# Side-chain changes in a nanobody directed at an oomycete protein

A lysine in a loop of the target stands at the centre of the site studied here. In the starting model, the third complementarity-determining region (CDR3) of a 119-residue nanobody packs against it and surrounds it with hydrogen bonds, largely from the backbone. The target is an Exodeoxyribonuclease X-like C-terminal domain-containing protein from Oomycota, and the sequence used may represent one domain of it. All structures and effects on binding described here are computed, and none has been measured.

Target sequence: MSNILTFGKYKNQTIEEVYGKDVQYARWLRPQDILIGSKPDIKQFLEDKFKDSDNSYLMTWGKYKNHTIKWIHTTDKAYFQWLQKNDYVAKNCPKLKEALDTIDA

Starting nanobody: QLQLVESGGGLVQPGGSLRLSCEASGSTISDYDMAWYRQAPGKQRELVAWINDDGSPLYADSVKGRFTISRDNAKNTVYLQMNSLRPEDTAIYYCAAEDKYIPGPMNHWGKGTPVTVSS

Numbering is sequential along each chain and follows no antibody scheme. Target residues are always identified as such, and all others belong to the binder. The central lysine, target Lys9, lies in a loop that includes Thr6, Phe7, Gly8 and Lys11. The target also offers Asp22 from a loop, and Tyr25, Trp28, Ile34 and Leu35 from helices. Each variant is compared with its parent sequence, the best design up to that point.

## Leu58→Tyr

Leu58, in CDR2, rests against target Leu35. With tyrosine in its place, the variant comes out ahead in the prediction and becomes the parent sequence. The new residue touches target Phe7, Ile34 and Leu35 and hydrogen-bonds to both the side chain and backbone of target Thr6. Nearby, Trp50 meets target Phe7, and Asn52 bonds to the backbone of target Thr6. Tyrosine probably suits this spot because it can cover a hydrophobic patch while offering a hydroxyl to its polar edge.

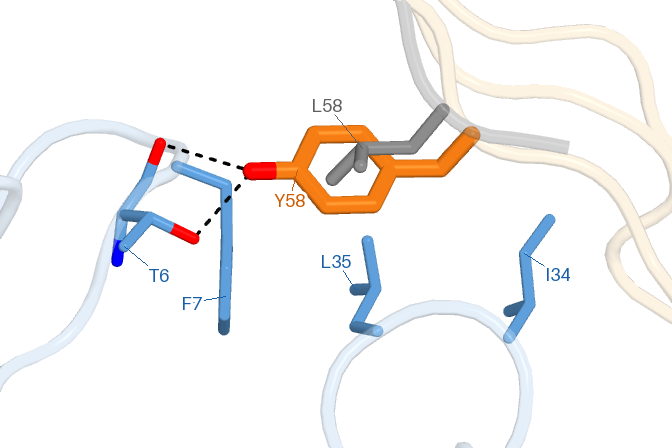
Leu58→Tyr beside target Thr6, Phe7, Ile34 and Leu35, with the old side chain in gray, the new one in orange and target residues in blue. Here and below, any dashes link polar atoms that lie close in one sampled model; only those that persist from model to model count as bonds in the text.

## Tyr58→Thr/Asp99→Gln

This variant shortens the tyrosine spanning that patch and replaces Asp99 of CDR3, whose backbone bonds to target Lys9. Predicted binding is greatly reduced. The complex cannot be modelled reliably, so the new contacts are unknown. Threonine may lack the necessary reach, but the effects of the two changes cannot be separated.

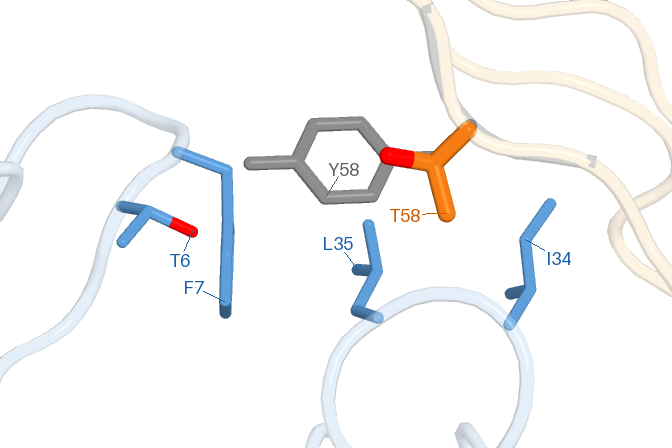
Tyr58→Thr, laid onto the parent's pose, with target Thr6, Phe7, Ile34 and Leu35.

## Tyr58→Gly

Glycine removes the whole side chain that lies against target Thr6, Phe7, Ile34 and Leu35. The result is expected to be a weaker binder, and its placement on the target is uncertain. Lost packing and a more flexible backbone are both plausible causes.

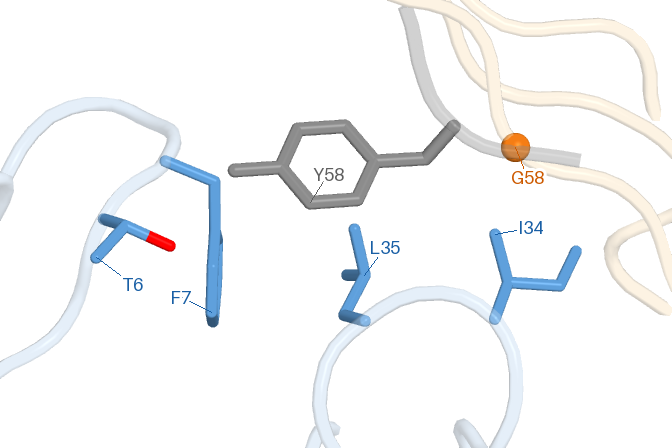
Tyr58→Gly with target Thr6, Phe7, Ile34 and Leu35.

## Ser56→Thr/Tyr58→Leu/Tyr101→Asp/Ile102→Lys

Tyr58, the partner of target Thr6, reverts to leucine, and lysine replaces Ile102, whose backbone bonds to target Lys9. Ser56 in CDR2 and Tyr101 in CDR3 have no persistent contacts in the parent. Together the changes are predicted to diminish binding. No dependable structure emerges. Undoing the tyrosine could suffice as an explanation, although a positive charge near target Lys9 may add to the cost.

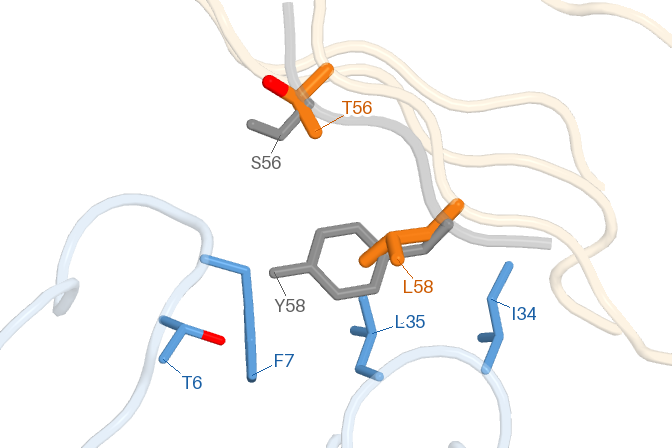
Tyr58→Leu and Ser56→Thr with target Thr6, Phe7, Ile34 and Leu35.

## Asp54→Leu

Asp54 in CDR2 forms a salt bridge with target Lys11. A leucine here leaves the variant far behind in the prediction, without a well-defined binding geometry. Leucine cannot pair with a charge, which suggests that an acidic partner for this lysine matters.

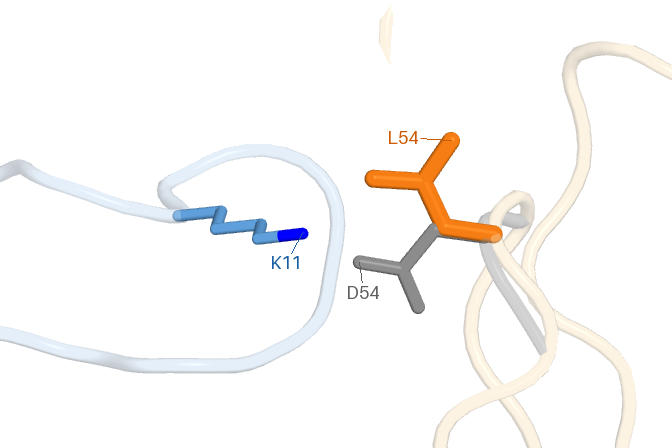
Asp54→Leu, laid onto the parent's pose, with target Lys11.

## Tyr58→Leu/Pro103→Ser

Leucine again replaces the tyrosine between target Thr6 and Leu35, while serine replaces Pro103, a CDR3 residue that only grazes target Lys9 and Asp22. Predicted binding is reduced, and the model is too uncertain to show contacts. The result agrees with the earlier preference for tyrosine over leucine and says little about the serine.

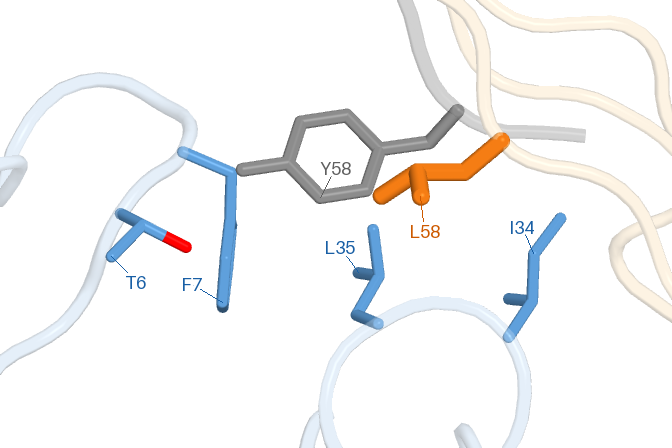
Tyr58→Leu with target Thr6, Phe7, Ile34 and Leu35.

## Pro103→Leu

The same proline, at the fringe of target Lys9 and Asp22, now changes alone. Leucine is predicted to boost binding and is carried forward alongside Tyr58. It packs against target Asp22, presumably because it reaches farther than the proline ring. The gain comes despite some lost packing elsewhere: Asp33 with target Gly8, Trp50 with target Trp28, and Glu98 with target Tyr25.

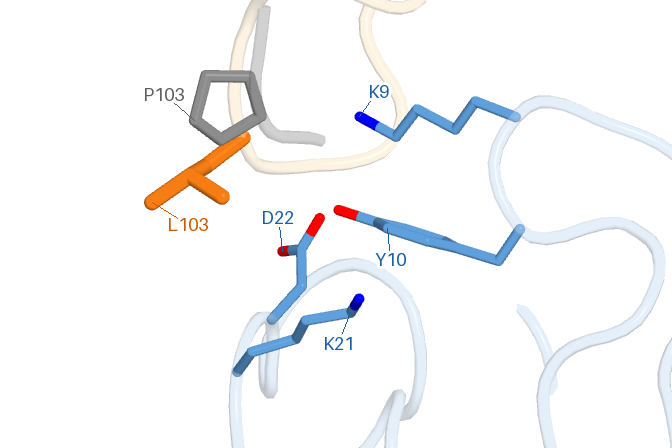
Pro103→Leu with target Lys9, Tyr10, Lys21 and Asp22.

## Asp33→Tyr/Asn52→Glu/Leu103→Asn/Pro105→Phe

These changes span all three CDRs. In the parent, Asp33 bonds to the backbone of target Gly8, Asn52 engages target Thr6 and Phe7, Leu103 touches target Asp22, and Pro105 sits against target Gln24, Tyr25 and Trp28. The variant is expected to be a much weaker binder.

It nevertheless forms new interactions, including a salt bridge from Glu52 to target Lys11 and hydrogen bonds from Asn103 to target Tyr10 and Lys21. Meanwhile, Asp54 loses its salt bridge, Tyr58 loses a bond to target Thr6, and Phe105 misses target Gln24. The larger side chains may disturb the existing fit, though no single change can be blamed.

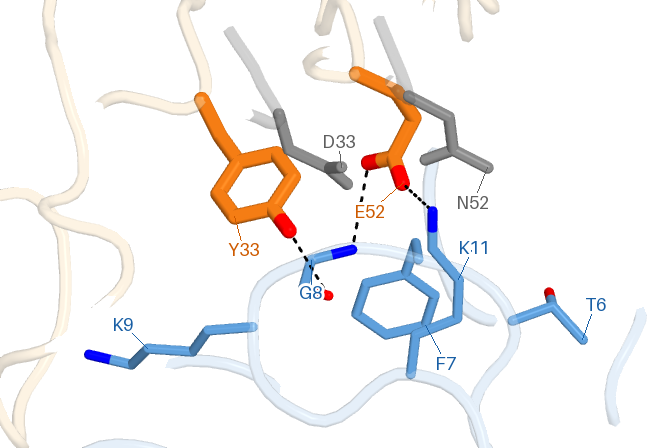
Asn52→Glu and Asp33→Tyr with target Thr6, Phe7, Gly8, Lys9 and Lys11.

## Tyr58→Lys

Lysine replaces the tyrosine that bonds to target Thr6 and covers the adjoining hydrophobic patch. This variant comes out behind in the prediction. Lys58 still lies against target Phe7, Ile34 and Leu35, as its long aliphatic stem allows, but the hydrogen bonds to target Thr6 are gone. Their loss, with that of the rigid ring, probably explains the difference.

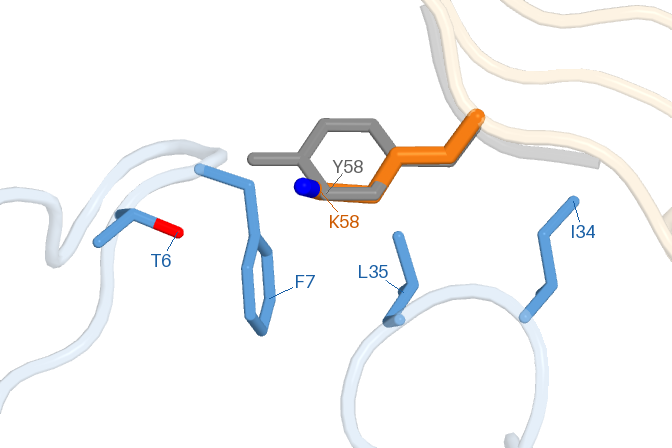
Tyr58→Lys with target Thr6, Phe7, Ile34 and Leu35.

## Asp33→Tyr

Asp33, the CDR1 residue bonded to the backbone of target Gly8, is changed by itself. Predicted binding is reduced. Tyr33 packs against target Gly8 and Lys9 and bonds to their backbones, but Asn52 loses its hold on target Thr6 and Phe7, and Asp54 parts from target Lys11. Accommodating the ring appears to come at the expense of CDR2.

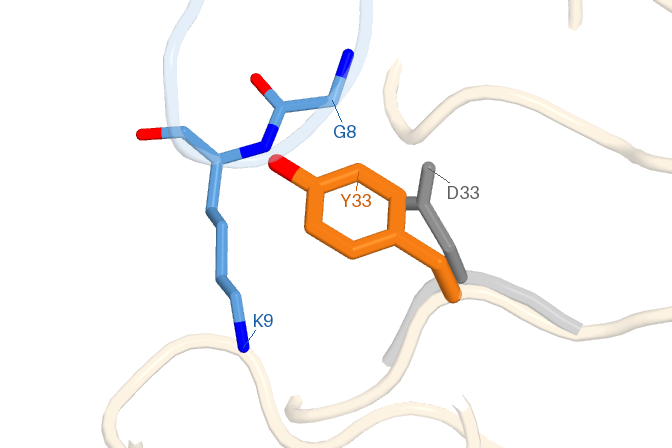
Asp33→Tyr, with the parent laid onto the new pose, beside target Gly8 and Lys9.

## Asn52→Leu/Tyr58→Lys/Ile102→Leu/Leu103→Val

Asn52 and Tyr58 both engage target Thr6 and Phe7, the Ile102 backbone bonds to target Lys9, and Leu103 touches target Asp22. With all four replaced, predicted binding is improved, and this variant becomes the parent sequence.

Leu52 lies against target Phe7, Lys58 against target Ile34 and Leu35, and the new CDR3 residues keep their predecessors' contacts. Framework Ala60 reaches target Ile34, and Glu98 regains its packing with target Tyr25. However, the bonds to target Thr6, the Asp54 salt bridge and the packing of Lys100 with target Lys9 all disappear, so the contacts do not readily explain the gain. Since Lys58 alone is unfavorable, the accompanying changes probably offset its cost or alter its setting.

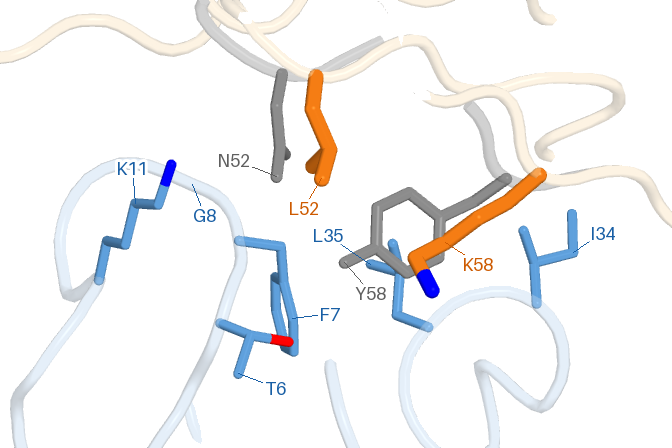
Tyr58→Lys and Asn52→Leu with target Thr6, Phe7, Gly8, Lys11, Ile34 and Leu35.

## Leu52→Ser/Leu102→Thr/Val103→Tyr/Pro105→Gly

Leu52 touches target Phe7, while Leu102, Val103 and Pro105 meet the target at Lys9, Asp22 and the helix bearing Tyr25 and Trp28, respectively. Replacing them is predicted to diminish binding sharply. Thr102 and Tyr103 preserve the earlier contacts, but Ser52 makes no lasting one and Gly105 scarcely reaches the aromatic rings. Asp33 also loses its bond to target Gly8, and a salt bridge that the parent makes from Asp53 to target Lys11 breaks. Reduced packing and a looser CDR3 are likely contributors.

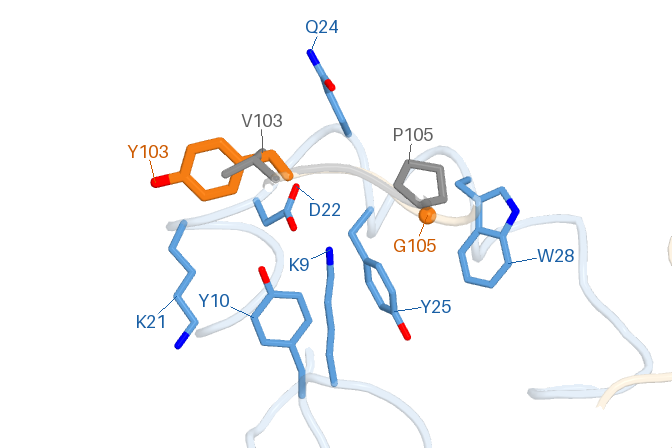
Val103→Tyr and Pro105→Gly among target residues including Lys9, Asp22, Tyr25 and Trp28.

## Gly104→Arg

Gly104 in CDR3 uses its backbone to bond to target Lys9 and Asp22. The arginine variant falls far behind in the prediction and cannot be placed with confidence. So close an approach probably leaves little room for a side chain, particularly a positive one beside a lysine.

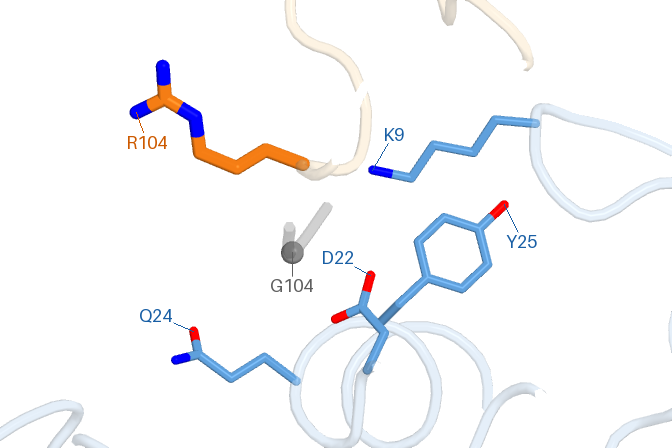
Gly104→Arg, laid onto the parent's pose, with target Lys9, Asp22, Gln24 and Tyr25.

## Leu52→Tyr

An aromatic ring replaces the leucine resting on target Phe7. The outcome is a large reduction in predicted binding, with no trustworthy model of the complex. Tyrosine may be too bulky for a space that accepts asparagine or leucine.

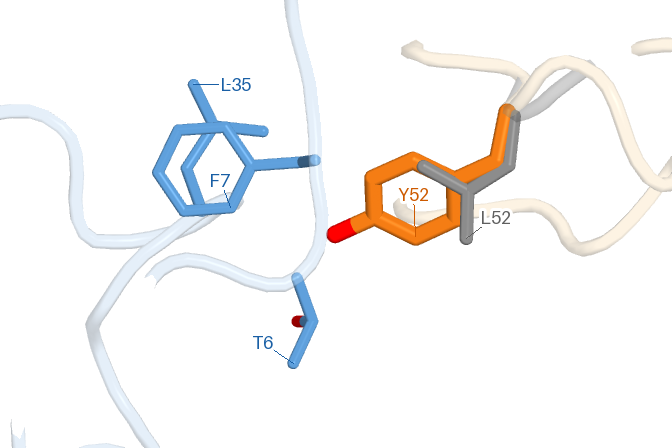
Leu52→Tyr, laid onto the parent's pose, with target Thr6, Phe7 and Leu35.

## Asp53→Gly

Asp53 in CDR2 supplies this parent's salt bridge to target Lys11. With glycine here, the nanobody is expected to be a far weaker binder. Gly53 has no stable contact, and packing is also lost between Glu98 and target Tyr25 and between Pro105 and target Gln24. As with Asp54→Leu, removing the lysine's acidic partner seems costly, although added loop flexibility may contribute.

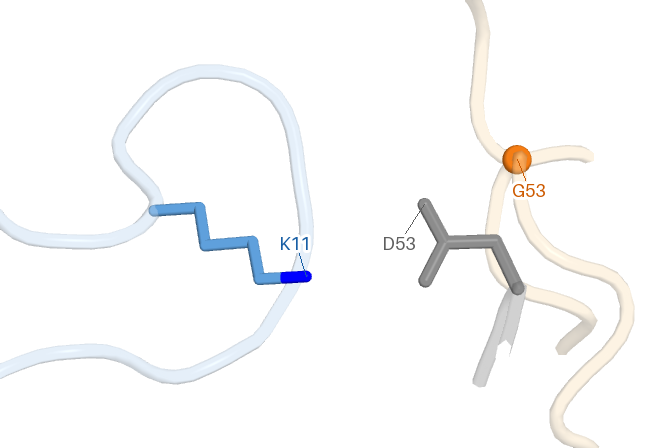
Asp53→Gly with target Lys11.

## Trp50→Met

Trp50 in CDR2 leans on target Leu35. Methionine in its place is predicted to diminish binding greatly, and no reliable arrangement of the two chains is found. Hydrophobicity alone appears insufficient, perhaps because a flexible chain cannot reproduce the broad, rigid face of the indole.

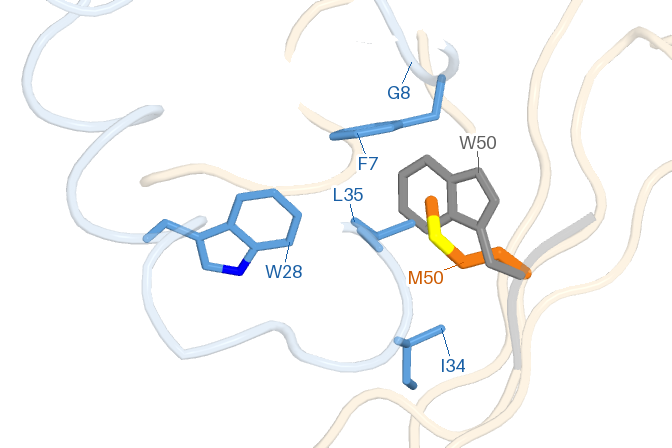
Trp50→Met, laid onto the parent's pose, with target Phe7, Gly8, Trp28, Ile34 and Leu35.

## Tyr32→Asp/Tyr101→Asp

Neither Tyr32 in CDR1 nor Tyr101 in CDR3 touches the target consistently. The double aspartate variant comes out ahead in the prediction and becomes the parent sequence. The new residues also lack lasting contacts, yet Asp33 regains packing with target Gly8, and target Trp28 gains packing from Trp50 and a hydrogen bond from framework Tyr37. Glu98 no longer packs with target Tyr25, nor Pro105 with target Gln24. The benefit seems indirect and might reflect altered loop conformations or attraction to the lysine-rich site.

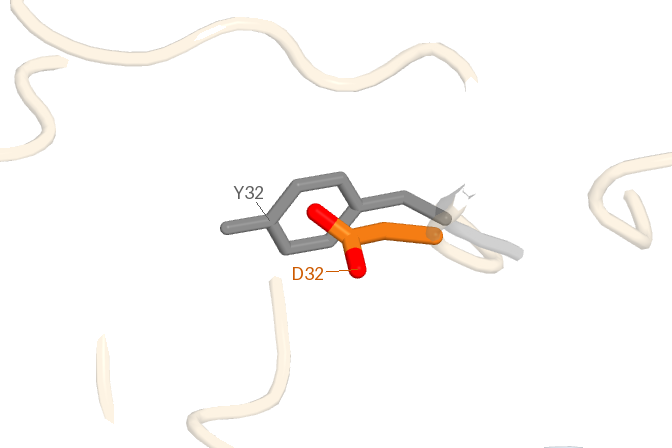
Tyr32→Asp, with no target residue near enough to be drawn.

## Asp33→Asn

Asp33 packs against target Gly8 and bonds to its backbone, and asparagine offers a similar shape without the charge. Predicted binding is strongly reduced, leaving the new contacts unresolved. Taken with the tyrosine substitution, this suggests that the position needs the carboxylate itself.

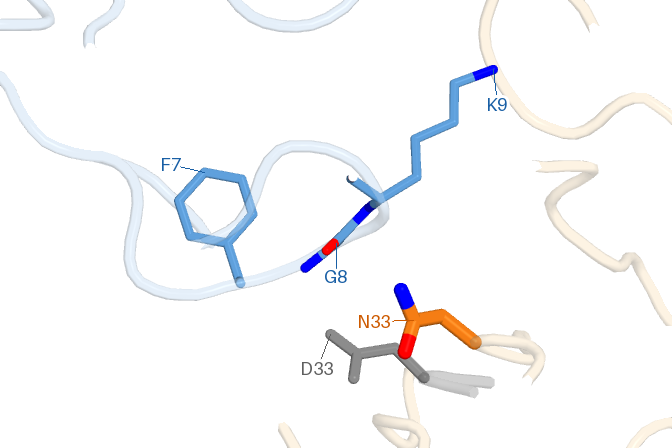
Asp33→Asn with target Phe7, Gly8 and Lys9.

## Trp50→Tyr

Trp50, now touching both target Trp28 and Leu35, gives way to a smaller aromatic residue. The variant is expected to be a much weaker binder. Tyr50 retains target Leu35 but misses Trp28, and added contacts from Leu52 to target Phe7 and from Asn107 to target Lys9 do not compensate. Both substitutions at this position point to a preference for the size and shape of the indole.

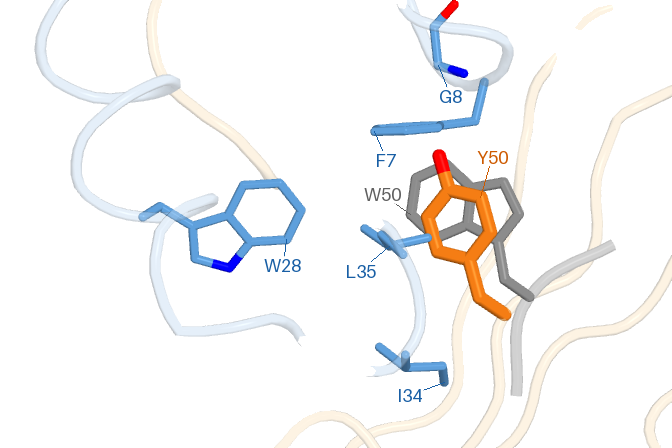
Trp50→Tyr with target Phe7, Gly8, Trp28, Ile34 and Leu35.

## The resulting design and the preferences of the site

The best design overall carries Tyr32→Asp/Asn52→Leu/Leu58→Lys/Tyr101→Asp/Ile102→Leu/Pro103→Val. It comes out far ahead of the starting nanobody in the prediction, and its interface is modelled with confidence.

Final sequence: QLQLVESGGGLVQPGGSLRLSCEASGSTISDDDMAWYRQAPGKQRELVAWILDDGSPKYADSVKGRFTISRDNAKNTVYLQMNSLRPEDTAIYYCAAEDKDLVGPMNHWGKGTPVTVSS

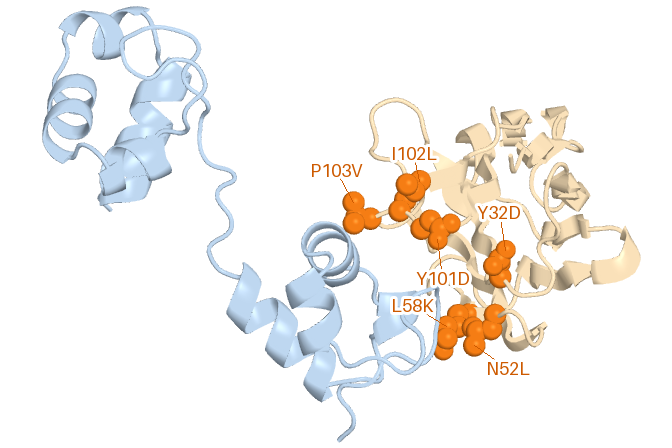
The final complex, with the target in pale blue, the binder in pale orange and side chains that differ from the start as orange spheres.

The predictions favor a CDR3 that holds target Lys9 through Glu98 and the backbones of residues 99, 102 and 104. Glycine suits position 104, leucine or valine at 103 packs against target Asp22, and Pro105 fits against target Tyr25 and Trp28, although it is never changed alone. They also favor Asp33 at target Gly8 and a CDR2 aspartate facing target Lys11, supplied in the final design by Asp53. Aspartates at the peripheral positions 32 and 101 help as a pair.

On the hydrophobic side, the preferred arrangement has Trp50 across target Trp28 and Leu35, supported by framework Tyr37, Leu47 and Ala60. Position 58 calls for a side chain long enough to cover target Ile34 and Leu35. Tyrosine does best there among single changes, and lysine advances only in combination. The predictions argue against shrinking Trp50, placing tyrosine at 33 or 52, putting arginine at 104, or removing the charge from the aspartates that face target Gly8 and Lys11.